A minibinder against a PsbP domain of Trebouxiophyceae

The surface covered by the binder was a patch of strands and loops on a PsbP C-terminal domain-containing protein from the green algal class Trebouxiophyceae. It mixed exposed aromatic and aliphatic side chains with several basic groups and a loop aspartate.

Target sequence: MPGAYGLPQLRGSGEFKLYDDFDQEFVFEYPRSWVGRSNSLRQGVYVSDFNTADKAVVEIFPEPSSADMVLEVVRRAVSPGQEIGGDARLILPDERRIKSETVDIDDMRYTYIRFPSETVTRSGYQIRRKNFAVAAAKGGRVYSLVASARSDQYNAQKEQILQHIQGSFRLRR

Starting binder, 68 residues: MTYFVFYEALFEMFPIEGATPDEAVRAFARDIIGLPEFRLRSDGDRFTVTPIGEDLPAKEIEVEPAPQ

Computed backbone of the complex, before any changes:
Amino acid sequence: MPGAYGLPQLRGSGEFKLYDDFDQEFVFEYPRSWVGRSNSLRQGVYVSDFNTADKAVVEIFPEPSSADMVLEVVRRAVSPGQEIGGDARLILPDERRIKSETVDIDDMRYTYIRFPSETVTRSGYQIRRKNFAVAAAKGGRVYSLVASARSDQYNAQKEQILQHIQGSFRLRR
Amino acid sequence: MTYFVFYEALFEMFPIEGATPDEAVRAFARDIIGLPEFRLRSDGDRFTVTPIGEDLPAKEIEVEPAPQ
Repeated sequence: MPGAYGLPQLRGSGEFKLYDDFDQEFVFEYPRSWVGRSNSLRQGVYVSDFNTADKAVVEIFPEPSSADMVLEVVRRAVSPGQEIGGDARLILPDERRIKSETVDIDDMRYTYIRFPSETVTRSGYQIRRKNFAVAAAKGGRVYSLVASARSDQYNAQKEQILQHIQGSFRLRR
Repeated sequence: MTYFVFYEALFEMFPIEGATPDEAVRAFARDIIGLPEFRLRSDGDRFTVTPIGEDLPAKEIEVEPAPQ
């Protein structure tokens, strides 16, 4: 959740740097040691700690006409490979394991989501993550950020980092 | 030697043992993804894995050695 100040940190702290592409309609902070990565298959911003596979992914997609925005964010986080080549299969978390709340900040409604995720490859290799997401709808589109770490490497320090990234996400006016 | 294999389609990184980057990518394709046959092409630290005998798209992979 955003802190008591109610404002995003627009410049990086000593441990974080700011993503602020002037042509984009959003900003967020991520660890200074993480690197940007391109993805030819999905539009968005992708940053990760290559050594640990901790990551944050920003995506922009059309607002669902009838579907729950929360479930669409979750579905996109767990199903990157199913649509692309059958290398993995979709395993949606139990809806009881998905926690969400909405907060209005500066006339924008942000939905904060926490959920576990699992991806299983063709060989049966399991990839489990704990996810911290935030999404907001604007102009018929959803802007979402999902920050996550592998469950087997998860600890209190990583939780604080992921929550910071999640809380730093804002749409620009 | 441990190599960090980054698989673009999953946004996932895998630590894989291999004698060379090429061998690490081959092990990844066989053991993690589960491809019985494939063609491998390299360009620096980037590899393209093309499945053979299956209607699956080519896969883009980047490799770096793990810190020693």

The binder's first two strands lay across the target's Arg37, Tyr46, Phe50 and Lys55, while its first helix met the loop around the target's Ser123. All complexes were modeled, so the structures and binding outcomes described here are predictions, not measurements. Each variant carried mutations in the binder and was compared with the template, the best design up to that point.

Mutating glutamate 12 to valine and glutamate 54 to lysine decreased predicted affinity sharply. The binder's Glu12, in strand 2, had formed salt bridges with the target's Lys55, Arg129 and Arg150, and its loop residue Glu54 with the target's Arg122. No reliable binding mode emerged. Removing acids from a basic surface was a likely cause, though their shares could not be separated.

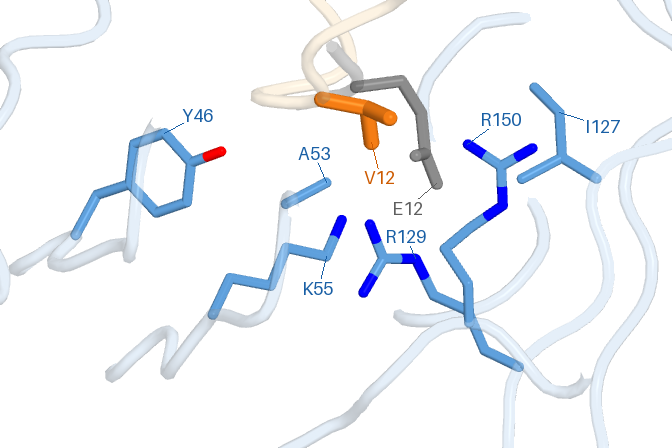
Glutamate 12 to valine, overlaid on the template's pose near the target's Lys55, Arg129 and Arg150, with the old side chain gray, the new one orange and target residues blue. These views use one predicted model apiece and draw its polar contacts as dashes; the discussion ignores those that don't recur across predictions.

Methionine 13 to phenylalanine with isoleucine 33 to glycine was predicted to be tolerated, but the binder sat differently. Met13 had rested against the target's Phe50, Thr52 and Ala53, whereas Phe13 lay against Pro80, Gln82 and Ile84. Helix position 33 lost its contacts with the target's Asp87 and Ser123. The result therefore said little about either mutation in the original arrangement, and the template was kept.

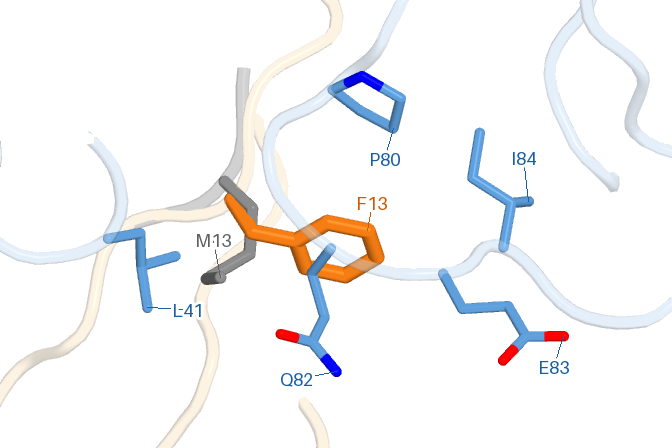
Methionine 13 to phenylalanine, with the old binder overlaid on the new pose, near the target's Pro80, Gln82 and Ile84.

Predicted affinity fell steeply with leucine 10 to glycine and lysine 59 to isoleucine. The binder's Leu10 had only grazed the target, while Lys59, in strand 5, had paired with the target's Asp87. The variant could not be placed with confidence. Glycine may have loosened the loop between the first two strands, but the lost charge pair was also a candidate.

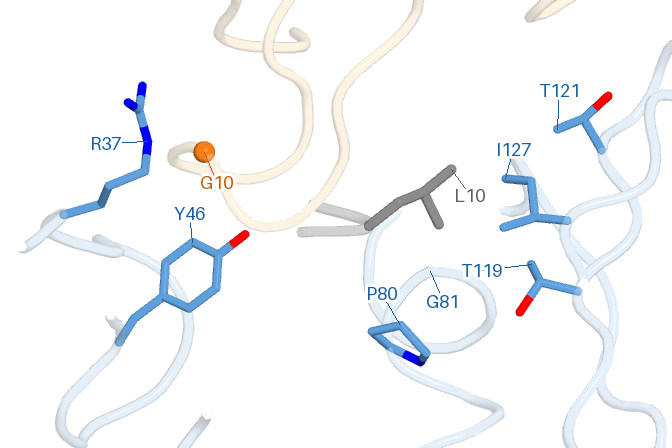
Leucine 10 to glycine, overlaid on the template's pose, near the target's Pro80 and Thr119.

Glutamate 12 to glutamine, made alone, was predicted to be damaging, and the binding mode became uncertain. Glutamine has nearly the shape of glutamate and can still form hydrogen bonds, but it is neutral. The comparison suggested that the target's Lys55, Arg129 and Arg150 favored the negative charge itself.

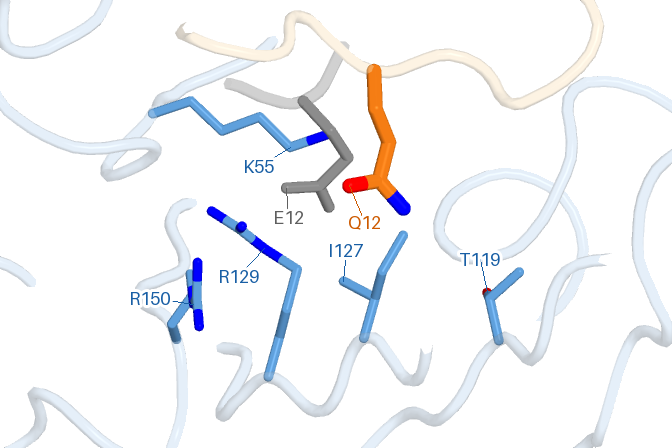
Glutamate 12 to glutamine near the target's Lys55, Arg129 and Arg150.

A large decrease in predicted affinity followed phenylalanine 6 to aspartate. The binder's Phe6, in strand 1, had lain against the target's Arg37, and without it no dependable complex was found. Although aspartate complements arginine in charge, it offers none of the broad surface that an aromatic ring can lay along that side chain, and it is poorly suited to a strand.

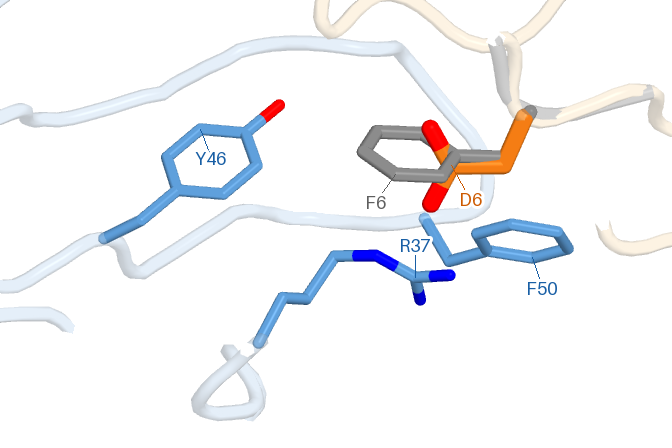
Phenylalanine 6 to aspartate, overlaid on the template's pose, near the target's Arg37, Tyr46 and Phe50.

Phenylalanine 6 to leucine with leucine 10 to valine was predicted to be severely damaging. Both mutations preserved nonpolar character, yet the binder's placement was again unresolved. This was consistent with a need for a ring against the target's Arg37, although branched Val10 might also have disturbed the binder's loop.

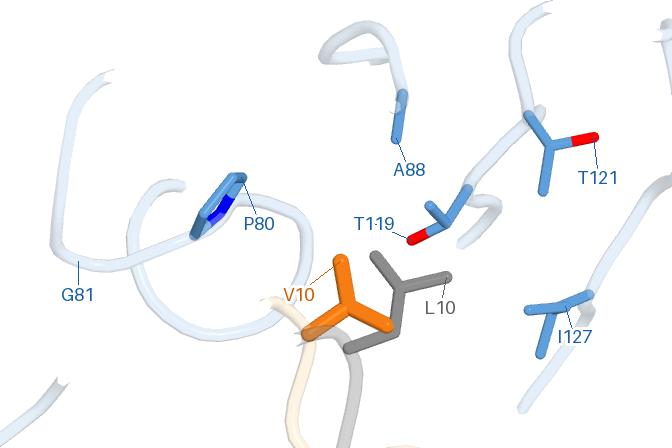
Leucine 10 to valine near the target's Pro80, Ala88 and Thr119.

With proline 15 to histidine, predicted affinity increased. The binder's Pro15, in strand 2, had made no lasting contact, whereas His15 formed a hydrogen bond to the backbone of the target's Phe50 and rested against Asn51. An idle position had gained a polar ring able to reach that loop, which probably explained the gain. This variant became the template.

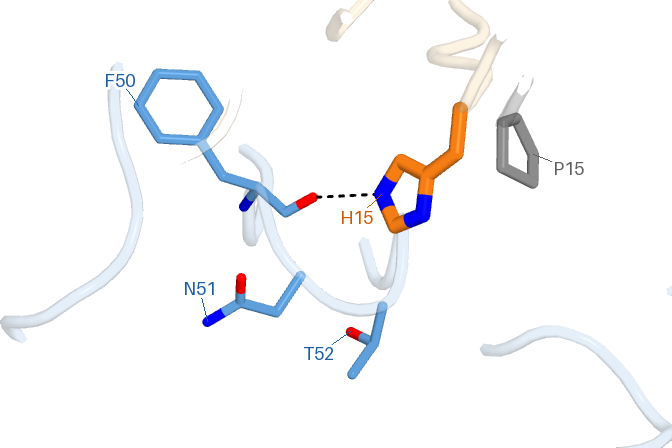
Proline 15 to histidine near the target's Phe50, Asn51 and Thr52.

Phenylalanine 4 to tyrosine with aspartate 45 to serine was predicted to be advantageous. Tyr4, in strand 1, kept the ring contact with the target's Phe50 and added a hydrogen bond to Asn51. Loop position 45 stayed clear of the target, although the neighboring binder residue Arg46 gained a hydrogen bond to the target's Ser40. The new hydroxyl at position 4 was a plausible but untested explanation, and both mutations were carried forward.

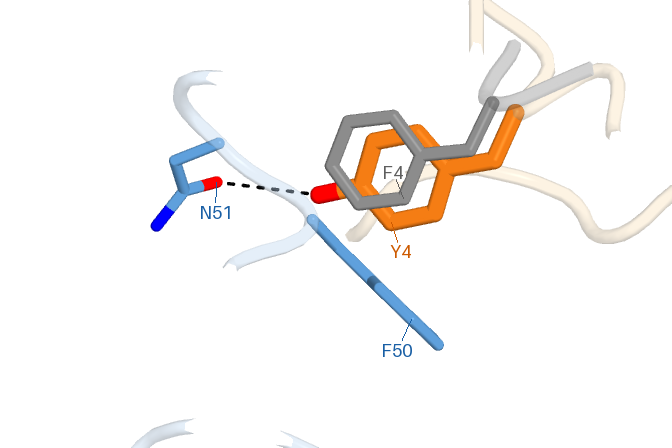
Phenylalanine 4 to tyrosine near the target's Phe50 and Asn51.

Predicted affinity decreased with glutamate 8 to glutamine and methionine 13 to histidine. Gln8 still bonded to the target's Ser40 but lost Asn39, and the binder's Phe11 lost contacts with the target's Asn39, Arg42 and Tyr46. His13 stayed against the target's Phe50 and Ala53 and added a hydrogen bond to Ser48, which apparently did not offset the losses nearby.

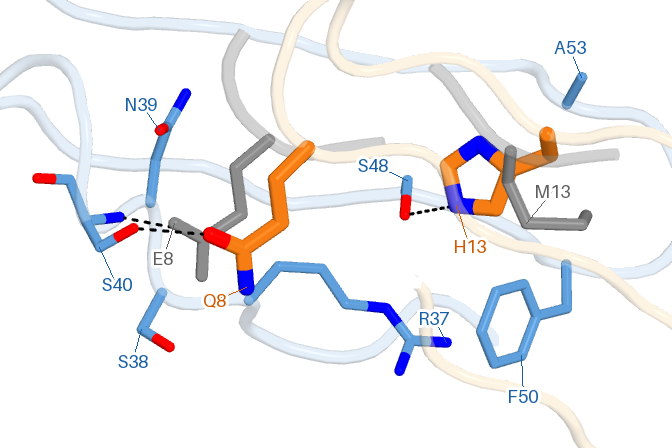
Methionine 13 to histidine and glutamate 8 to glutamine near the target's Asn39, Ser40, Ser48 and Phe50.

Tyrosine 4 to phenylalanine with glutamate 12 to isoleucine lowered predicted affinity greatly, and the binder shifted. Phe4 gave up the hydrogen bond to the target's Asn51. Ile12 still touched the target's Ile127 but could not pair with Lys55, Arg129 or Arg150. Since Phe4 had served in earlier templates, the missing charge was the likelier main cause.

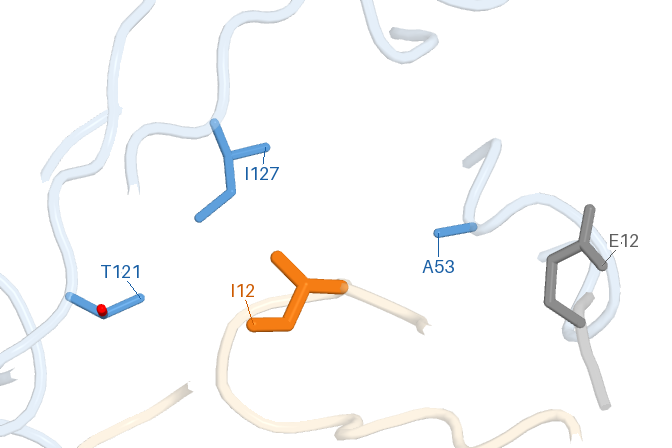
Glutamate 12 to isoleucine, with the old binder overlaid on the new pose, near the target's Ala53, Thr121 and Ile127.

Leucine 10 to threonine with glycine 34 to tyrosine was predicted to be highly damaging, leaving no trustworthy pose. Leu10 had rested on the target's Thr119 and bonded through its backbone to Lys55, while Gly34 had just brushed the target's Arg122 and Ser123. Threonine offered less nonpolar surface, and tyrosine may have crowded or strained the loop after the binder's helix.

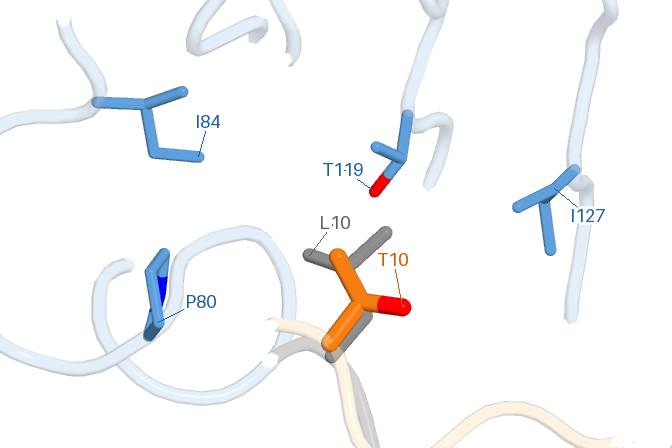
Leucine 10 to threonine, overlaid on the template's pose, near the target's Pro80, Ile84 and Thr119.

Tyrosine 7 to histidine with phenylalanine 11 to methionine increased predicted affinity. His7 preserved the hydrogen bond to the target's Asp87. Met11, in strand 2, kept contact with the target's Arg42, Tyr46 and Val57 and reached Pro80, while giving up Asn39 and a backbone hydrogen bond to Tyr46. A flexible chain may have fitted this site better than a ring, but neither mutation was tried alone. Both entered the template.

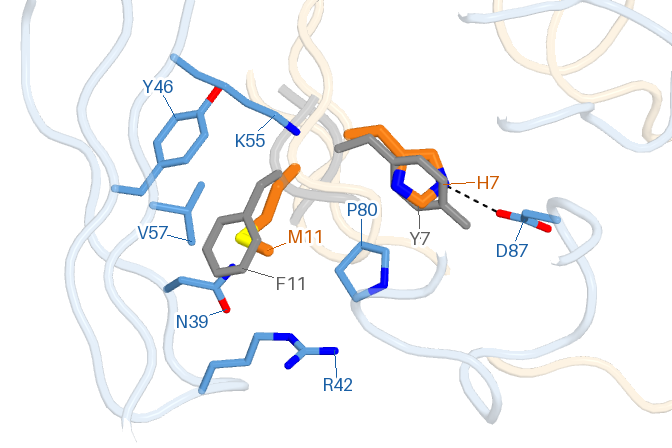
Phenylalanine 11 to methionine and tyrosine 7 to histidine near the target's Arg42, Tyr46, Val57, Pro80 and Asp87.

The combination of lysine 59 to isoleucine and glutamate 64 to lysine was predicted to be damaging. Ile59 still touched the target's Asp87 but formed no salt bridge. Glu64, also in strand 5, had paired with the target's Arg37, and Lys64 instead put a positive charge beside it, probably turning attraction into repulsion.

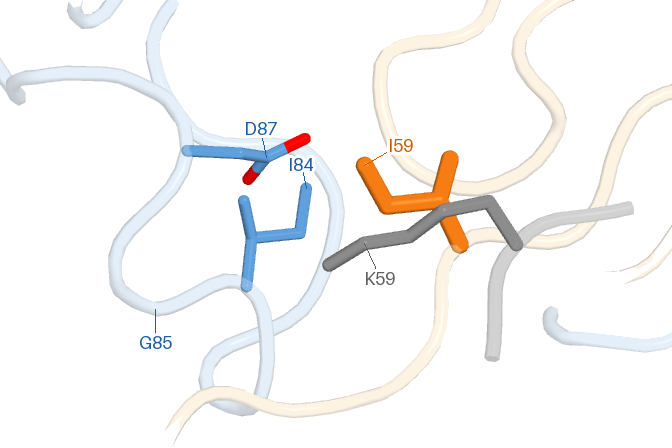
Lysine 59 to isoleucine near the target's Ile84, Gly85 and Asp87.

Lysine 59 to glutamine left predicted affinity essentially unchanged. Gln59 settled against the target's Ile84, and the binder's His7 and Ile33 also lost contact with the target's Asp87. That salt bridge thus appeared dispensable, which cast more suspicion on Gly10 and Lys64 in the variants carrying Ile59, without clearing isoleucine itself. The template kept its lysine.

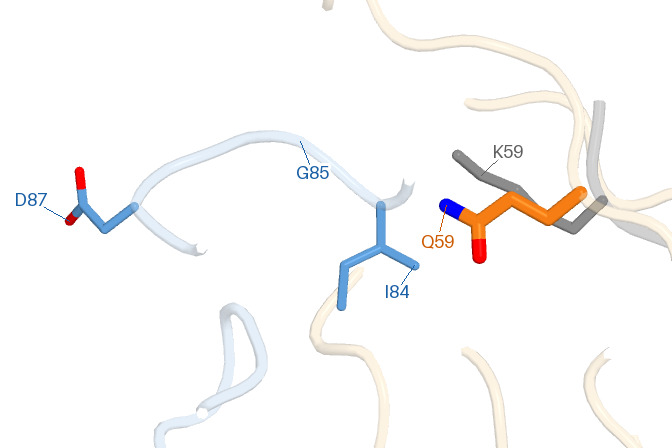
Lysine 59 to glutamine near the target's Ile84, Gly85 and Asp87.

Alanine 9 to leucine with methionine 11 to leucine was predicted to be tolerated. Loop position 9 exchanged the target's Ile84 for Leu41. Leu11 retained the target's Tyr46 and Val57 and the backbone bond to Lys55, but no longer reached Arg42 or Pro80. This site seemed to accept several nonpolar shapes, and with no gain the template stood.

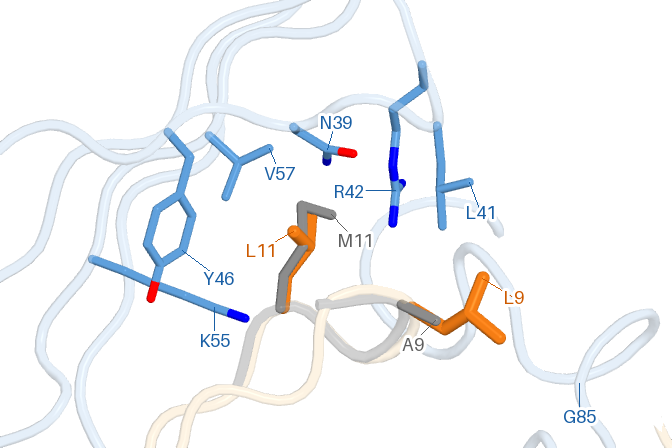
Methionine 11 to leucine and alanine 9 to leucine near the target's Leu41, Tyr46 and Val57.

Predicted affinity dropped steeply with tyrosine 4 to threonine and isoleucine 33 to glutamate. The short Thr4 scarcely reached the target's Phe50 and lost Asn51. Ile33 had rested on the target's Asp87, with backbone bonds to Arg122 and Ser123, whereas Glu33 brought a like charge close to that aspartate. Either lost packing or repulsion could have dominated.

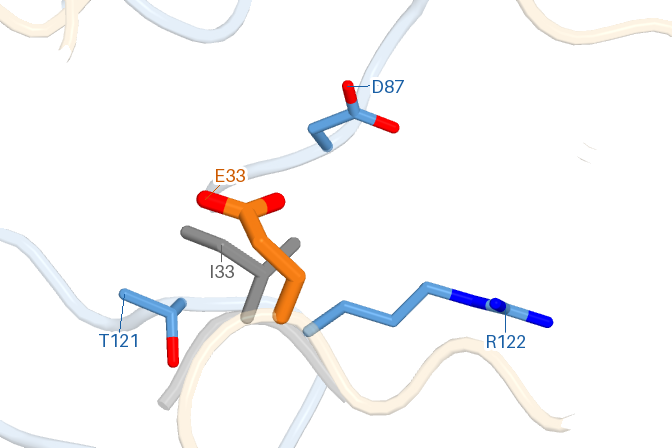
Isoleucine 33 to glutamate near the target's Asp87, Thr121 and Arg122.

Methionine 13 to phenylalanine, this time alone, was predicted to be damaging. Phe13 stayed against the target's Phe50 and added contacts with Asp49, Ala53 and Arg150, so the contacts did not explain the decrease. It also showed that a mutation tolerated in another pose and sequence need not be tolerated here.

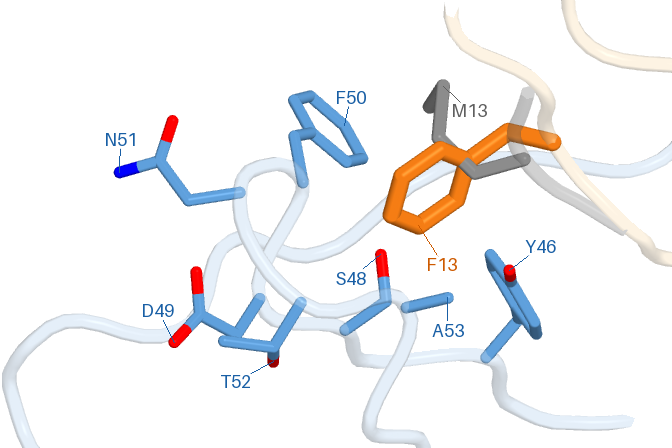
Methionine 13 to phenylalanine near the target's Asp49, Phe50 and Ala53.

Tyrosine 4 to arginine decreased predicted affinity. Arg4 still lay against the target's Phe50 and bonded to Asn51, but it also bonded to the Phe50 backbone, a contact that the binder's His15 then lost. The arginine may have competed with the histidine while replacing a rigid ring with a flexible chain.

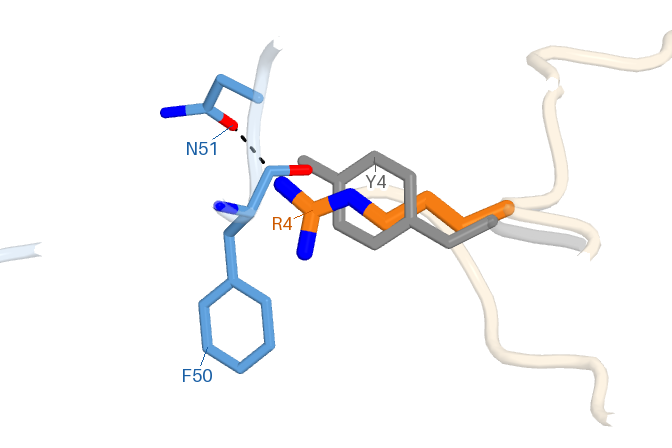
Tyrosine 4 to arginine near the target's Phe50 and Asn51.

The best design overall was the template carrying Tyr4, His7, Met11, His15 and Ser45. Its predicted affinity was far higher than that of the starting binder, and its interface was modeled with confidence.

Final binder: MTYYVFHEALMEMFHIEGATPDEAVRAFARDIIGLPEFRLRSDGSRFTVTPIGEDLPAKEIEVEPAPQ

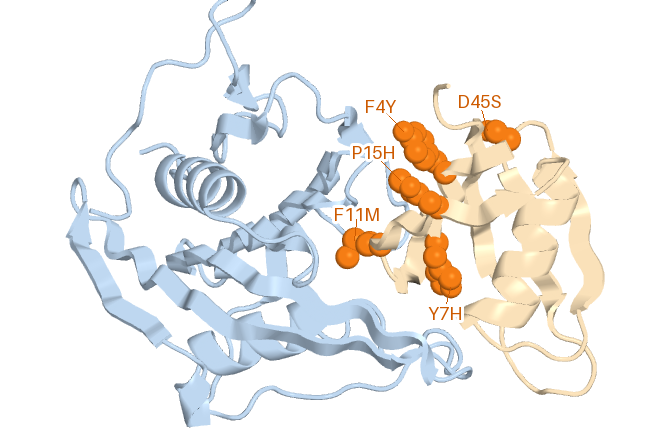
The whole final complex, with the target pale blue, the binder pale orange and the side chains that differ from the start as orange spheres.

The predictions favored an interface carried mainly by the binder's first two strands. Variants that changed one residue supported glutamate at position 12 against the target's Lys55 and Arg129, phenylalanine at 6 against Arg37 and Tyr46, and histidine at 15 and tyrosine at 4 against the loop bearing Phe50 and Asn51. Methionine was preferred to phenylalanine at 13. Paired mutations pointed less firmly to a nonpolar chain at 11 over the target's Tyr46 and Val57, a hydrogen bond donor at 7 near Asp87, and the retention of Glu8, Leu10 and Gly34 in the binder's loops. Positions 9 and 59 appeared to allow some freedom.

The changes the predictions disfavored were neutralizing position 12, removing the ring at 4 or 6 and, on the evidence of pairs, placing like charges together, as with lysine at 64 beside the target's Arg37 or glutamate at 33 beside its Asp87.